# Residue replacements in a nanobody modelled against a DUF1090 protein

The starting design is a nanobody (VHH) that sits against two helices, and the loop joining them, of a DUF1090 domain-containing protein from Comamonadaceae. All structures and outcomes here are computed, and none is measured.

Target sequence: MKRDSSMTAFTRMLVATATALTFSSMAAAQQADPSECEQKRAGVTAEVEEAKAAGQTDRVRGLERALAEIKVSCTEPGQKAKRDRRVSQKEKDVTKRQHELEEAQRDGNADKIAKRQAKLKEAQDELAAARKK

Starting nanobody, numbered sequentially along the chain: QVQLVESGGGLVQAGGSLRLSCAASGSVSNIKMMGWYRQAPGKQRELVAAITSRGKPAYADSVKGRFTISRDNAKNTVYLQMNSLKPGDTAVYYCNLLKSVRGILLLYWGQGTQVTVSS

Computed backbone of the complex, before any changes:
Amino acid sequence: MKRDSSMTAFTRMLVATATALTFSSMAAAQQADPSECEQKRAGVTAEVEEAKAAGQTDRVRGLERALAEIKVSCTEPGQKAKRDRRVSQKEKDVTKRQHELEEAQRDGNADKIAKRQAKLKEAQDELAAARKK
Amino acid sequence: QVQLVESGGGLVQAGGSLRLSCAASGSVSNIKMMGWYRQAPGKQRELVAAITSRGKPAYADSVKGRFTISRDNAKNTVYLQMNSLKPGDTAVYYCNLLKSVRGILLLYWGQGTQVTVSS
């Protein structure tokens, strides 16, 4: 490998990883899209009603607290923002690969054309995958 | 959708010639490039020749001077004239087409045609 950078960022990894993990943990804690968040809230709401009907006052309070926590942990803006950043980065990658292929076509270099077509396909597949989440 | 149909393959003796054709049909607007790849058994597919919509050709070094790619714009068809064929040219030849749809480049492939060069 050419770049023998000793990863100065690696020695700072505890700070960067803690920050990144904090954002990733927030995004990962949003395990549901809007319909999944609604399903989760509806399920706990149904348990609240069941507990009320059974006179289970302590269970009702516990379930209402769990419902409030779900409303906080399953947030639509956080999931949307993460998804938008990922999609935007993949869109930039595709644009870059398209420009590189056009350059190879202008050069008339068969090996470059073949490599750039393969790279473009890879970038397009990654963008499609990012849009499906 | 684009469909690509190759023709013109077959068996030929070394030193002989073949002419491959590839006709594109369907949604054939905004074609940027058409070309030919080949794949021999146990080998990776390689670009043989390509031609842009403006007529600029590109050739693999192994075929320069022997193969000529050309295009009929009215028929959305490309041809590969293969002269001075060698046993090493034996492969399945695939037509390839690159087009633009709303700024996105899309690749299409034909089903392939066998070329066999006997010594």

The binder's CDR3 reaches the target's Gln98, Leu101, Gln117, Leu120 and Gln124, while CDR1 lies over Gln105 and Ile113. CDR2 meets the target around its loop, and the framework touches Ala110, Ile113 and Gln117. Each round modifies the current lead, initially this design, and is compared with it.

## Round 1: asparagine 96 to serine

The binder's Asn96, in CDR3, hydrogen-bonds to the target's Gln117. With serine, predicted binding is far weaker. The variant cannot be placed reliably, possibly because the shorter side chain falls short of that glutamine.

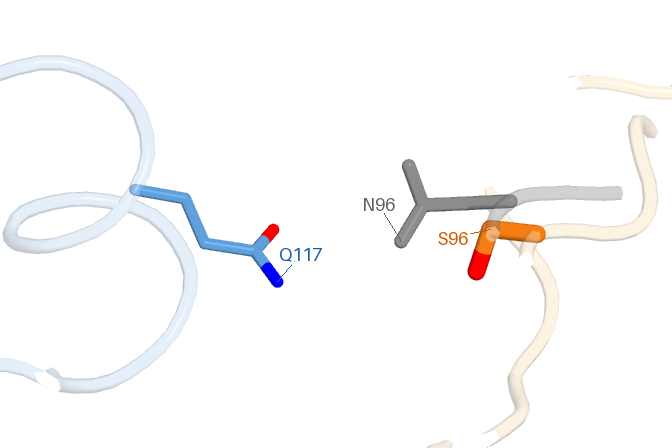
Asparagine 96 to serine beside the target's Gln117, with the old side chain gray, the new one orange and target residues blue. Each close-up shows one of several predicted models, with close polar atoms joined by dashes; some don't hold up in repeat predictions, and the text doesn't count them.

## Round 2: methionine 33 to valine

Met33, in the binder's CDR1, rests against the target's Gln105 and Ile113. The valine variant is predicted to bind much worse. Its position on the target is uncertain, and short, branched valine probably lacks methionine's reach.

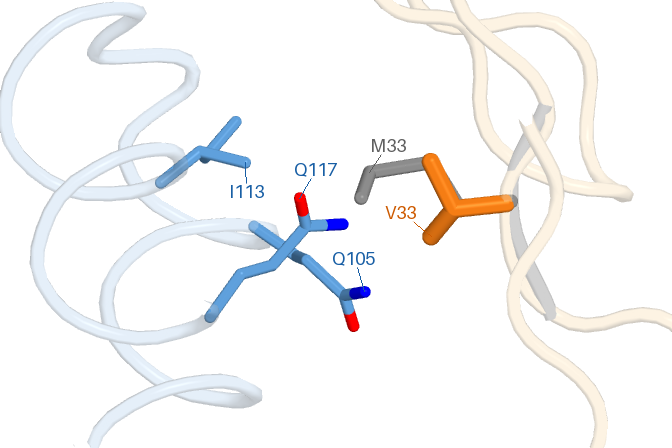
Methionine 33 to valine, laid onto the earlier pose, with the target's Gln105, Ile113 and Gln117.

## Round 3: lysine 56 to glutamate, leucine 105 to isoleucine

Lys56, in the binder's CDR2, hydrogen-bonds to the backbone of the target's Arg106. Leu105, in CDR3, lies against the target's Gln98 and Leu120, and its backbone hydrogen-bonds to Gln98 and Gln124.

Together the replacements make predicted binding far weaker. No dependable arrangement emerges, and either the charge reversal or the branching near the CDR3 backbone could be responsible.

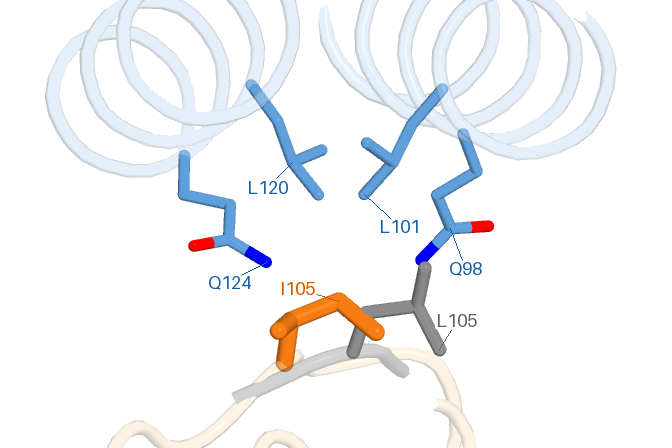
Leucine 105 to isoleucine, with the target's Gln98, Leu101, Leu120 and Gln124.

## Round 4: glycine 103 to glutamate

The binder's Gly103, in CDR3, makes a backbone hydrogen bond to the target's Gln98. Glutamate leaves the design predicted to bind far worse. The complex is too uncertain to read contacts from, but the loop may need a backbone shape that glycine adopts most easily.

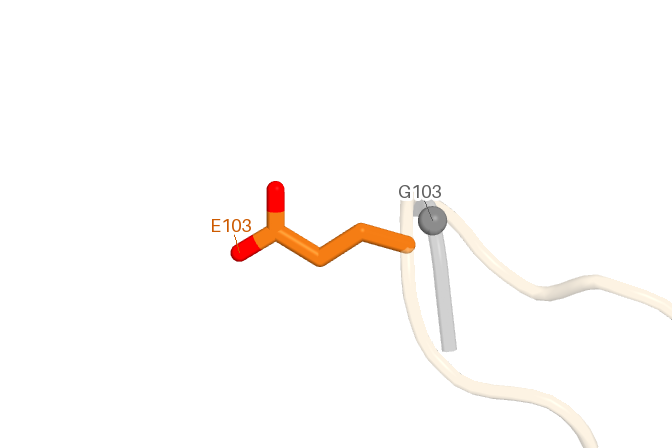
Glycine 103 to glutamate, laid onto the earlier pose, with no target residue near enough to draw.

## Round 5: leucine 105 to tyrosine

The binder's Leu105 touches the target's Gln98 and Leu120, with backbone bonds to Gln98 and Gln124. With tyrosine, predicted binding is far stronger, and this variant becomes the current lead.

Tyr105 keeps those contacts, extends over the target's Leu101 and Glu102, and hydrogen-bonds to Glu102. A broad ring with a polar tip seems to suit this patch, where leucines lie among polar side chains.

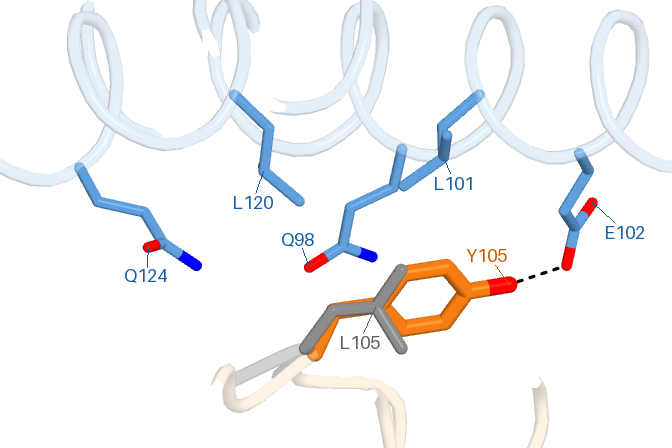
Leucine 105 to tyrosine, with the target's Gln98, Leu101, Glu102, Leu120 and Gln124.

## Round 6: leucine 98 to arginine, tyrosine 105 to leucine

The binder's Leu98, in CDR3, leans on the target's Leu101, which Tyr105 also covers along with Gln98, Glu102 and Leu120. This pair is predicted to bind much worse.

The variant has no reliable placement. Since it differs from the starting design only by Arg98, a long, charged side chain likely fits poorly beside the target's Leu101.

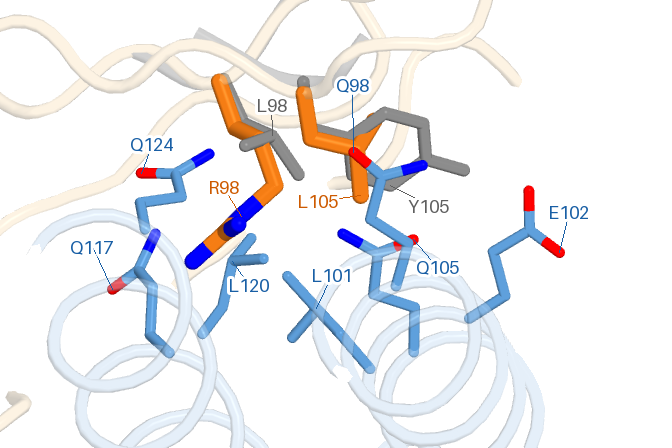
Leucine 98 to arginine and tyrosine 105 to leucine, laid onto the earlier pose, with target residues including Leu101, Glu102 and Gln117.

## Round 7: alanine 58 to serine

Ala58, in the binder's CDR2, sits against the target's Gly108 and Ala110. Predicted binding is far weaker with serine.

Ser58 hydrogen-bonds to the backbone of Gly108 but loses Ala110, and contact with the target's Ala114 passes from the binder's Leu47 to Tyr37. These small shifts do not explain so large a drop.

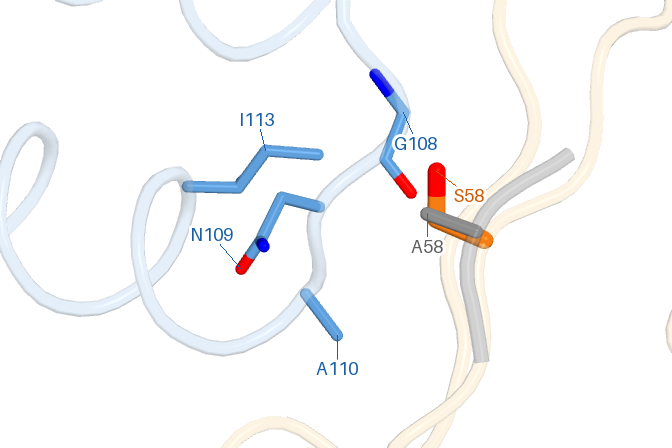
Alanine 58 to serine, with the target's Gly108, Asn109, Ala110 and Ile113.

## Round 8: leucine 107 to isoleucine

The binder's Leu107, in CDR3, lies against the target's Gln117. The isoleucine variant is predicted to bind better and takes over as the current lead.

Ile107 touches the target's Leu120 as well, although the binder's Tyr37 loses its hydrogen bond to Gln117 and Leu47 leaves Ala114. Branching closer to the backbone may seat this residue better against the helix.

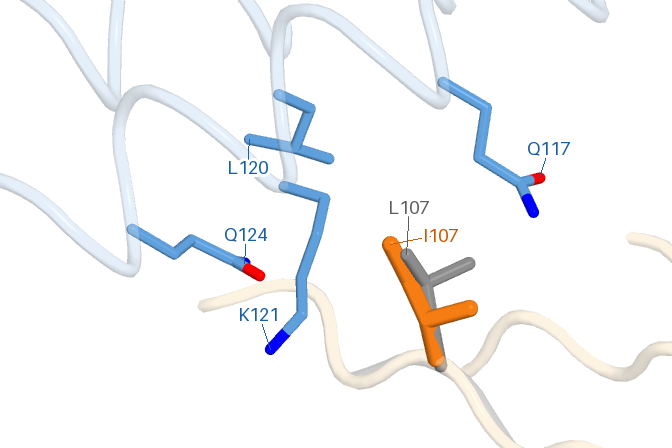
Leucine 107 to isoleucine, with the target's Gln117, Leu120, Lys121 and Gln124.

## Round 9: alanine 58 to serine, with Ile107 present

The binder's Ala58 still touches the target's Gly108 and Ala110. This time serine leaves predicted binding about the same, and alanine stays.

Ser58 again trades Ala110 for a bond to the Gly108 backbone, with no shifts elsewhere. The earlier penalty apparently depends on the rest of the design.

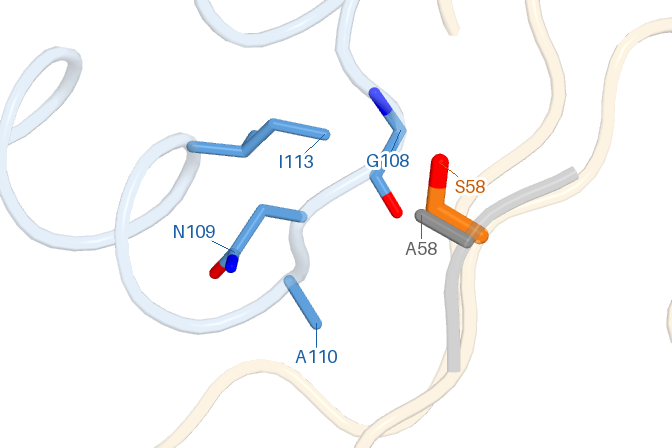
Alanine 58 to serine, beside the target's Gly108, Asn109, Ala110 and Ile113.

## Round 10: methionine 33 to isoleucine, leucine 98 to valine

The binder's Met33 spans the target's Gln105 and Ile113, while Leu98 meets Leu101. With both replaced, the design is predicted to bind worse.

Ile33 retains only Gln105, and Val98 loses Leu101 and just grazes Gln117. Both side chains are shorter, so lost nonpolar contact is a plausible cause, though their shares cannot be separated.

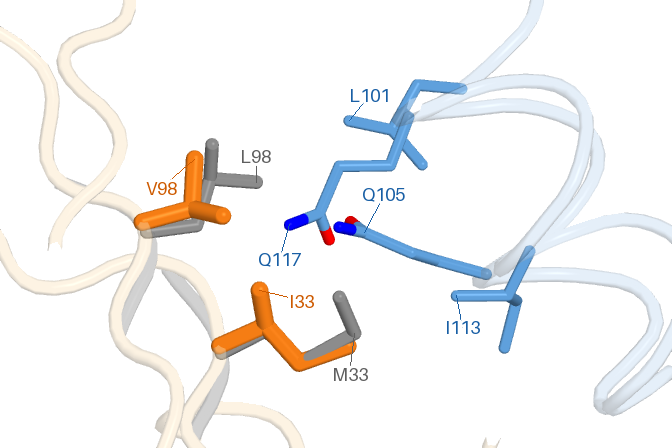
Methionine 33 to isoleucine and leucine 98 to valine, with the target's Leu101, Gln105, Ile113 and Gln117.

## Round 11: isoleucine 107 to threonine

The binder's Ile107 rests on the target's Gln117 and Leu120. Threonine makes little difference to predicted binding, and the current lead keeps isoleucine.

Thr107 only brushes Gln117, but the binder's Tyr37 regains its hydrogen bond there, which may compensate. Threonine also branches like isoleucine, so that shape may matter more than touching Leu120.

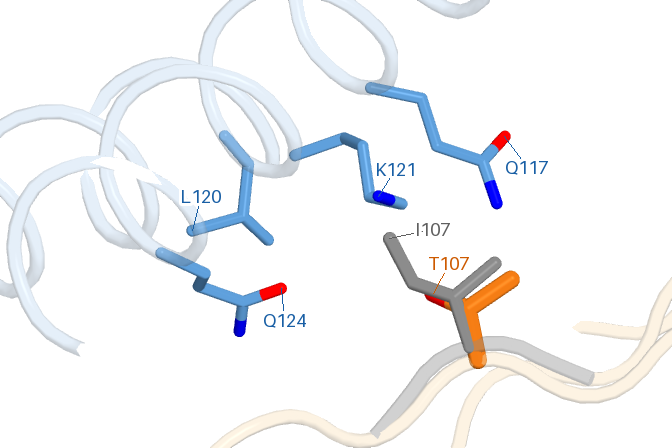
Isoleucine 107 to threonine, with the target's Gln117, Leu120, Lys121 and Gln124.

## Round 12: methionine 33 to glutamine, proline 57 to leucine

The binder's Met33 contacts the target's Gln105 and Ile113, and Pro57, in CDR2, skims Gly108. Predicted binding is stronger, and both replacements enter the current lead.

Gln33 gives up Ile113 but hydrogen-bonds to the target's Gln105, while Leu57 stays as peripheral as proline. The binder's Tyr105 switches its side-chain bond from Glu102 to that same glutamine, Tyr37 bonds to Gln117 again, and Lys56 settles against Gly108. The binder's Leu98 and Ile107 ease away from Leu101 and Leu120, respectively.

Polar pairing around the target's Gln105 may explain the gain, but removing proline could also relax CDR2, and neither replacement is tested alone.

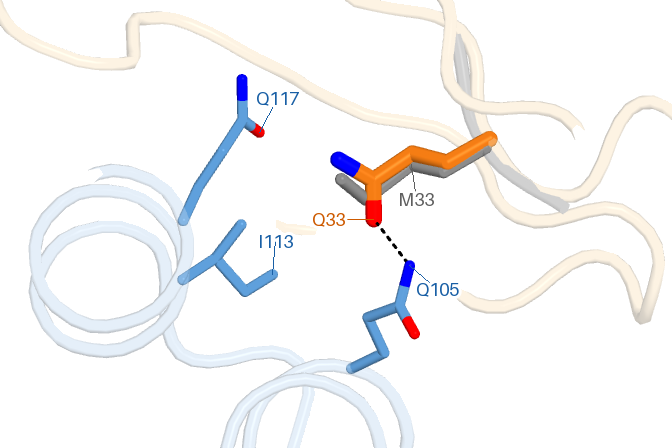
Methionine 33 to glutamine, with the target's Gln105, Ile113 and Gln117.

## Round 13: glutamine 33 to tryptophan, tyrosine 105 to leucine

The binder's Gln33 and Tyr105 both hydrogen-bond to the target's Gln105, and the tyrosine also covers Gln98, Leu101, Glu102 and Leu120. The double variant is predicted to bind worse.

Trp33 touches the target's Gln105 and Ile113, while Leu105 keeps its backbone bonds but covers only Gln98 and Leu120. Both bonds to Gln105 disappear, and CDR2 loses some contact with Gly108 and Ala110. Losing tyrosine could account for the decline, so tryptophan's own effect is unclear.

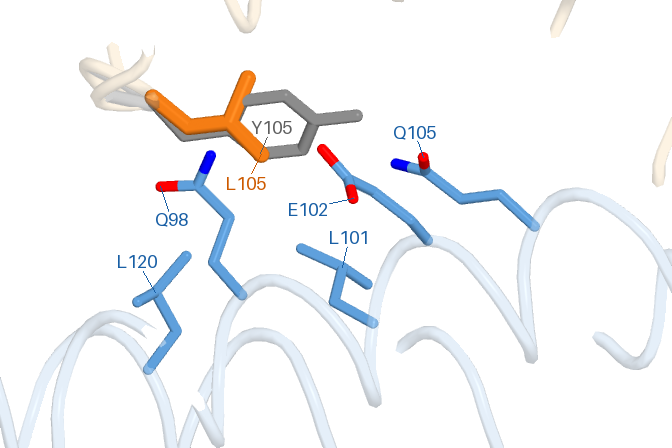
Tyrosine 105 to leucine, with the target's Gln98, Leu101, Glu102, Gln105 and Leu120.

## Round 14: leucine 98 to phenylalanine

The binder's Leu98 now makes only light contact with the target's Leu101, Gln105 and Gln117. Phenylalanine gives far weaker predicted binding.

Phe98 presses against Leu101 and Gln117, but the binder's Tyr105 no longer lies against Gln105, and Ile107 comes off Gln117. The ring probably crowds out its neighbours' contacts.

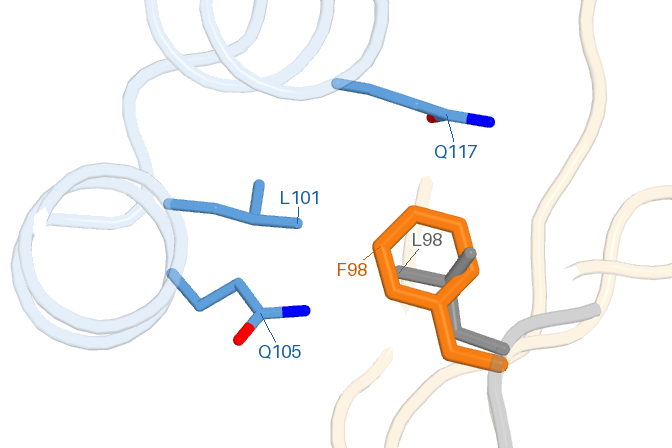
Leucine 98 to phenylalanine, with the target's Leu101, Gln105 and Gln117.

## Round 15: threonine 52 to asparagine

Thr52, in the binder's CDR2, grazes the target's Gln105. Predicted binding is essentially unchanged with asparagine, and threonine is kept.

Asn52 is equally marginal, and the binder's Tyr105 loses some contact with that glutamine. This edge position seems to accept either small polar residue.

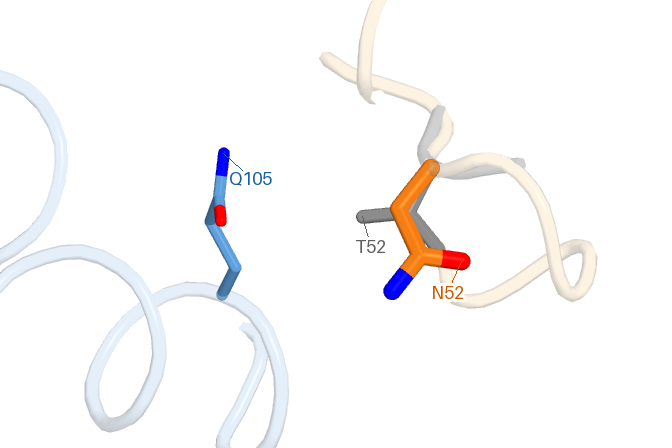
Threonine 52 to asparagine, with the target's Gln105.

## Round 16: leucine 98 to aspartate, tyrosine 105 to leucine

The binder's Leu98 sits loosely among the target's Leu101, Gln105 and Gln117, while Tyr105 stretches from Gln98 to Leu120 and bonds to Gln105. The result is predicted to bind far worse.

Asp98 hydrogen-bonds to the target's Gln105 and Gln117, and the binder's Thr52 gains a bond to the Gln105 backbone. However, Asn96 loses its bond to Gln117, and Leu105 misses the target's Glu102 and Gln105. Burying a charge may cost more than the new bonds repay, though the missing tyrosine probably contributes too.

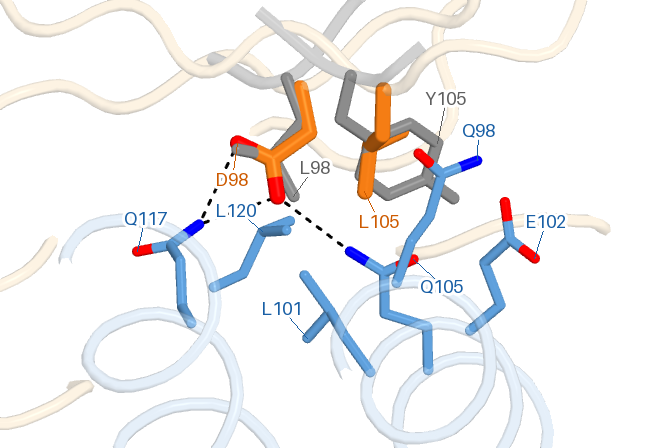
Leucine 98 to aspartate and tyrosine 105 to leucine, with target residues including Leu101, Gln105 and Gln117.

## The final design

The best design overall comes from round 12 and carries Gln33, Leu57, Tyr105 and Ile107. It is predicted to bind far better than the start, with a confidently modelled interface.

Final sequence: QVQLVESGGGLVQAGGSLRLSCAASGSVSNIKQMGWYRQAPGKQRELVAAITSRGKLAYADSVKGRFTISRDNAKNTVYLQMNSLKPGDTAVYYCNLLKSVRGIYLIYWGQGTQVTVSS

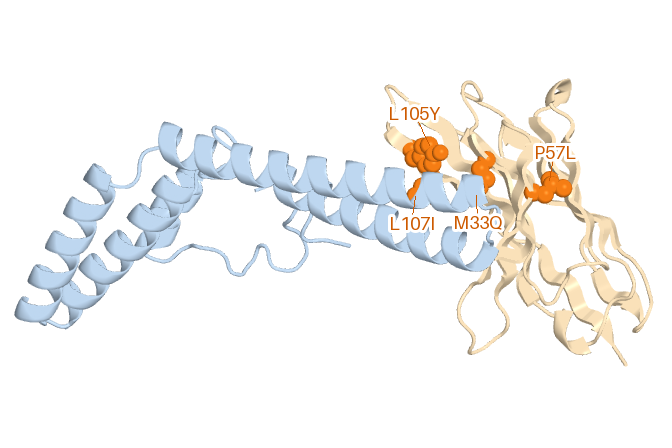
The final complex, with the target pale blue, the binder pale orange and side chains that differ from the start as orange spheres.

## What this target wants from a binder

The predictions favor neutral hydrogen-bonding partners for the target's glutamines, supported by nonpolar contact. The clearest gain is tyrosine at binder position 105, covering the target's Leu101 and Leu120 and bonding to Glu102 or Gln105. The binder's Gly103 and Tyr105 hold Gln98 through their backbones, with Tyr105 also holding Gln124, while Asn96 and Tyr37 pair with Gln117.

Binder position 33 appears to suit a long, unbranched side chain, with glutamine favored in combination with Leu57. Position 98 does best with leucine, and position 107 with isoleucine or threonine. The binder's Leu47 and Ala58 cover the target's Ala110, and serine at 58 brings no gain.

The predictions argue against shortening the binder's Asn96, putting glutamate at 103 or valine at 33, and placing a ring or charge at 98. Extra contacts by one residue can accompany weaker predicted binding when its neighbours lose theirs.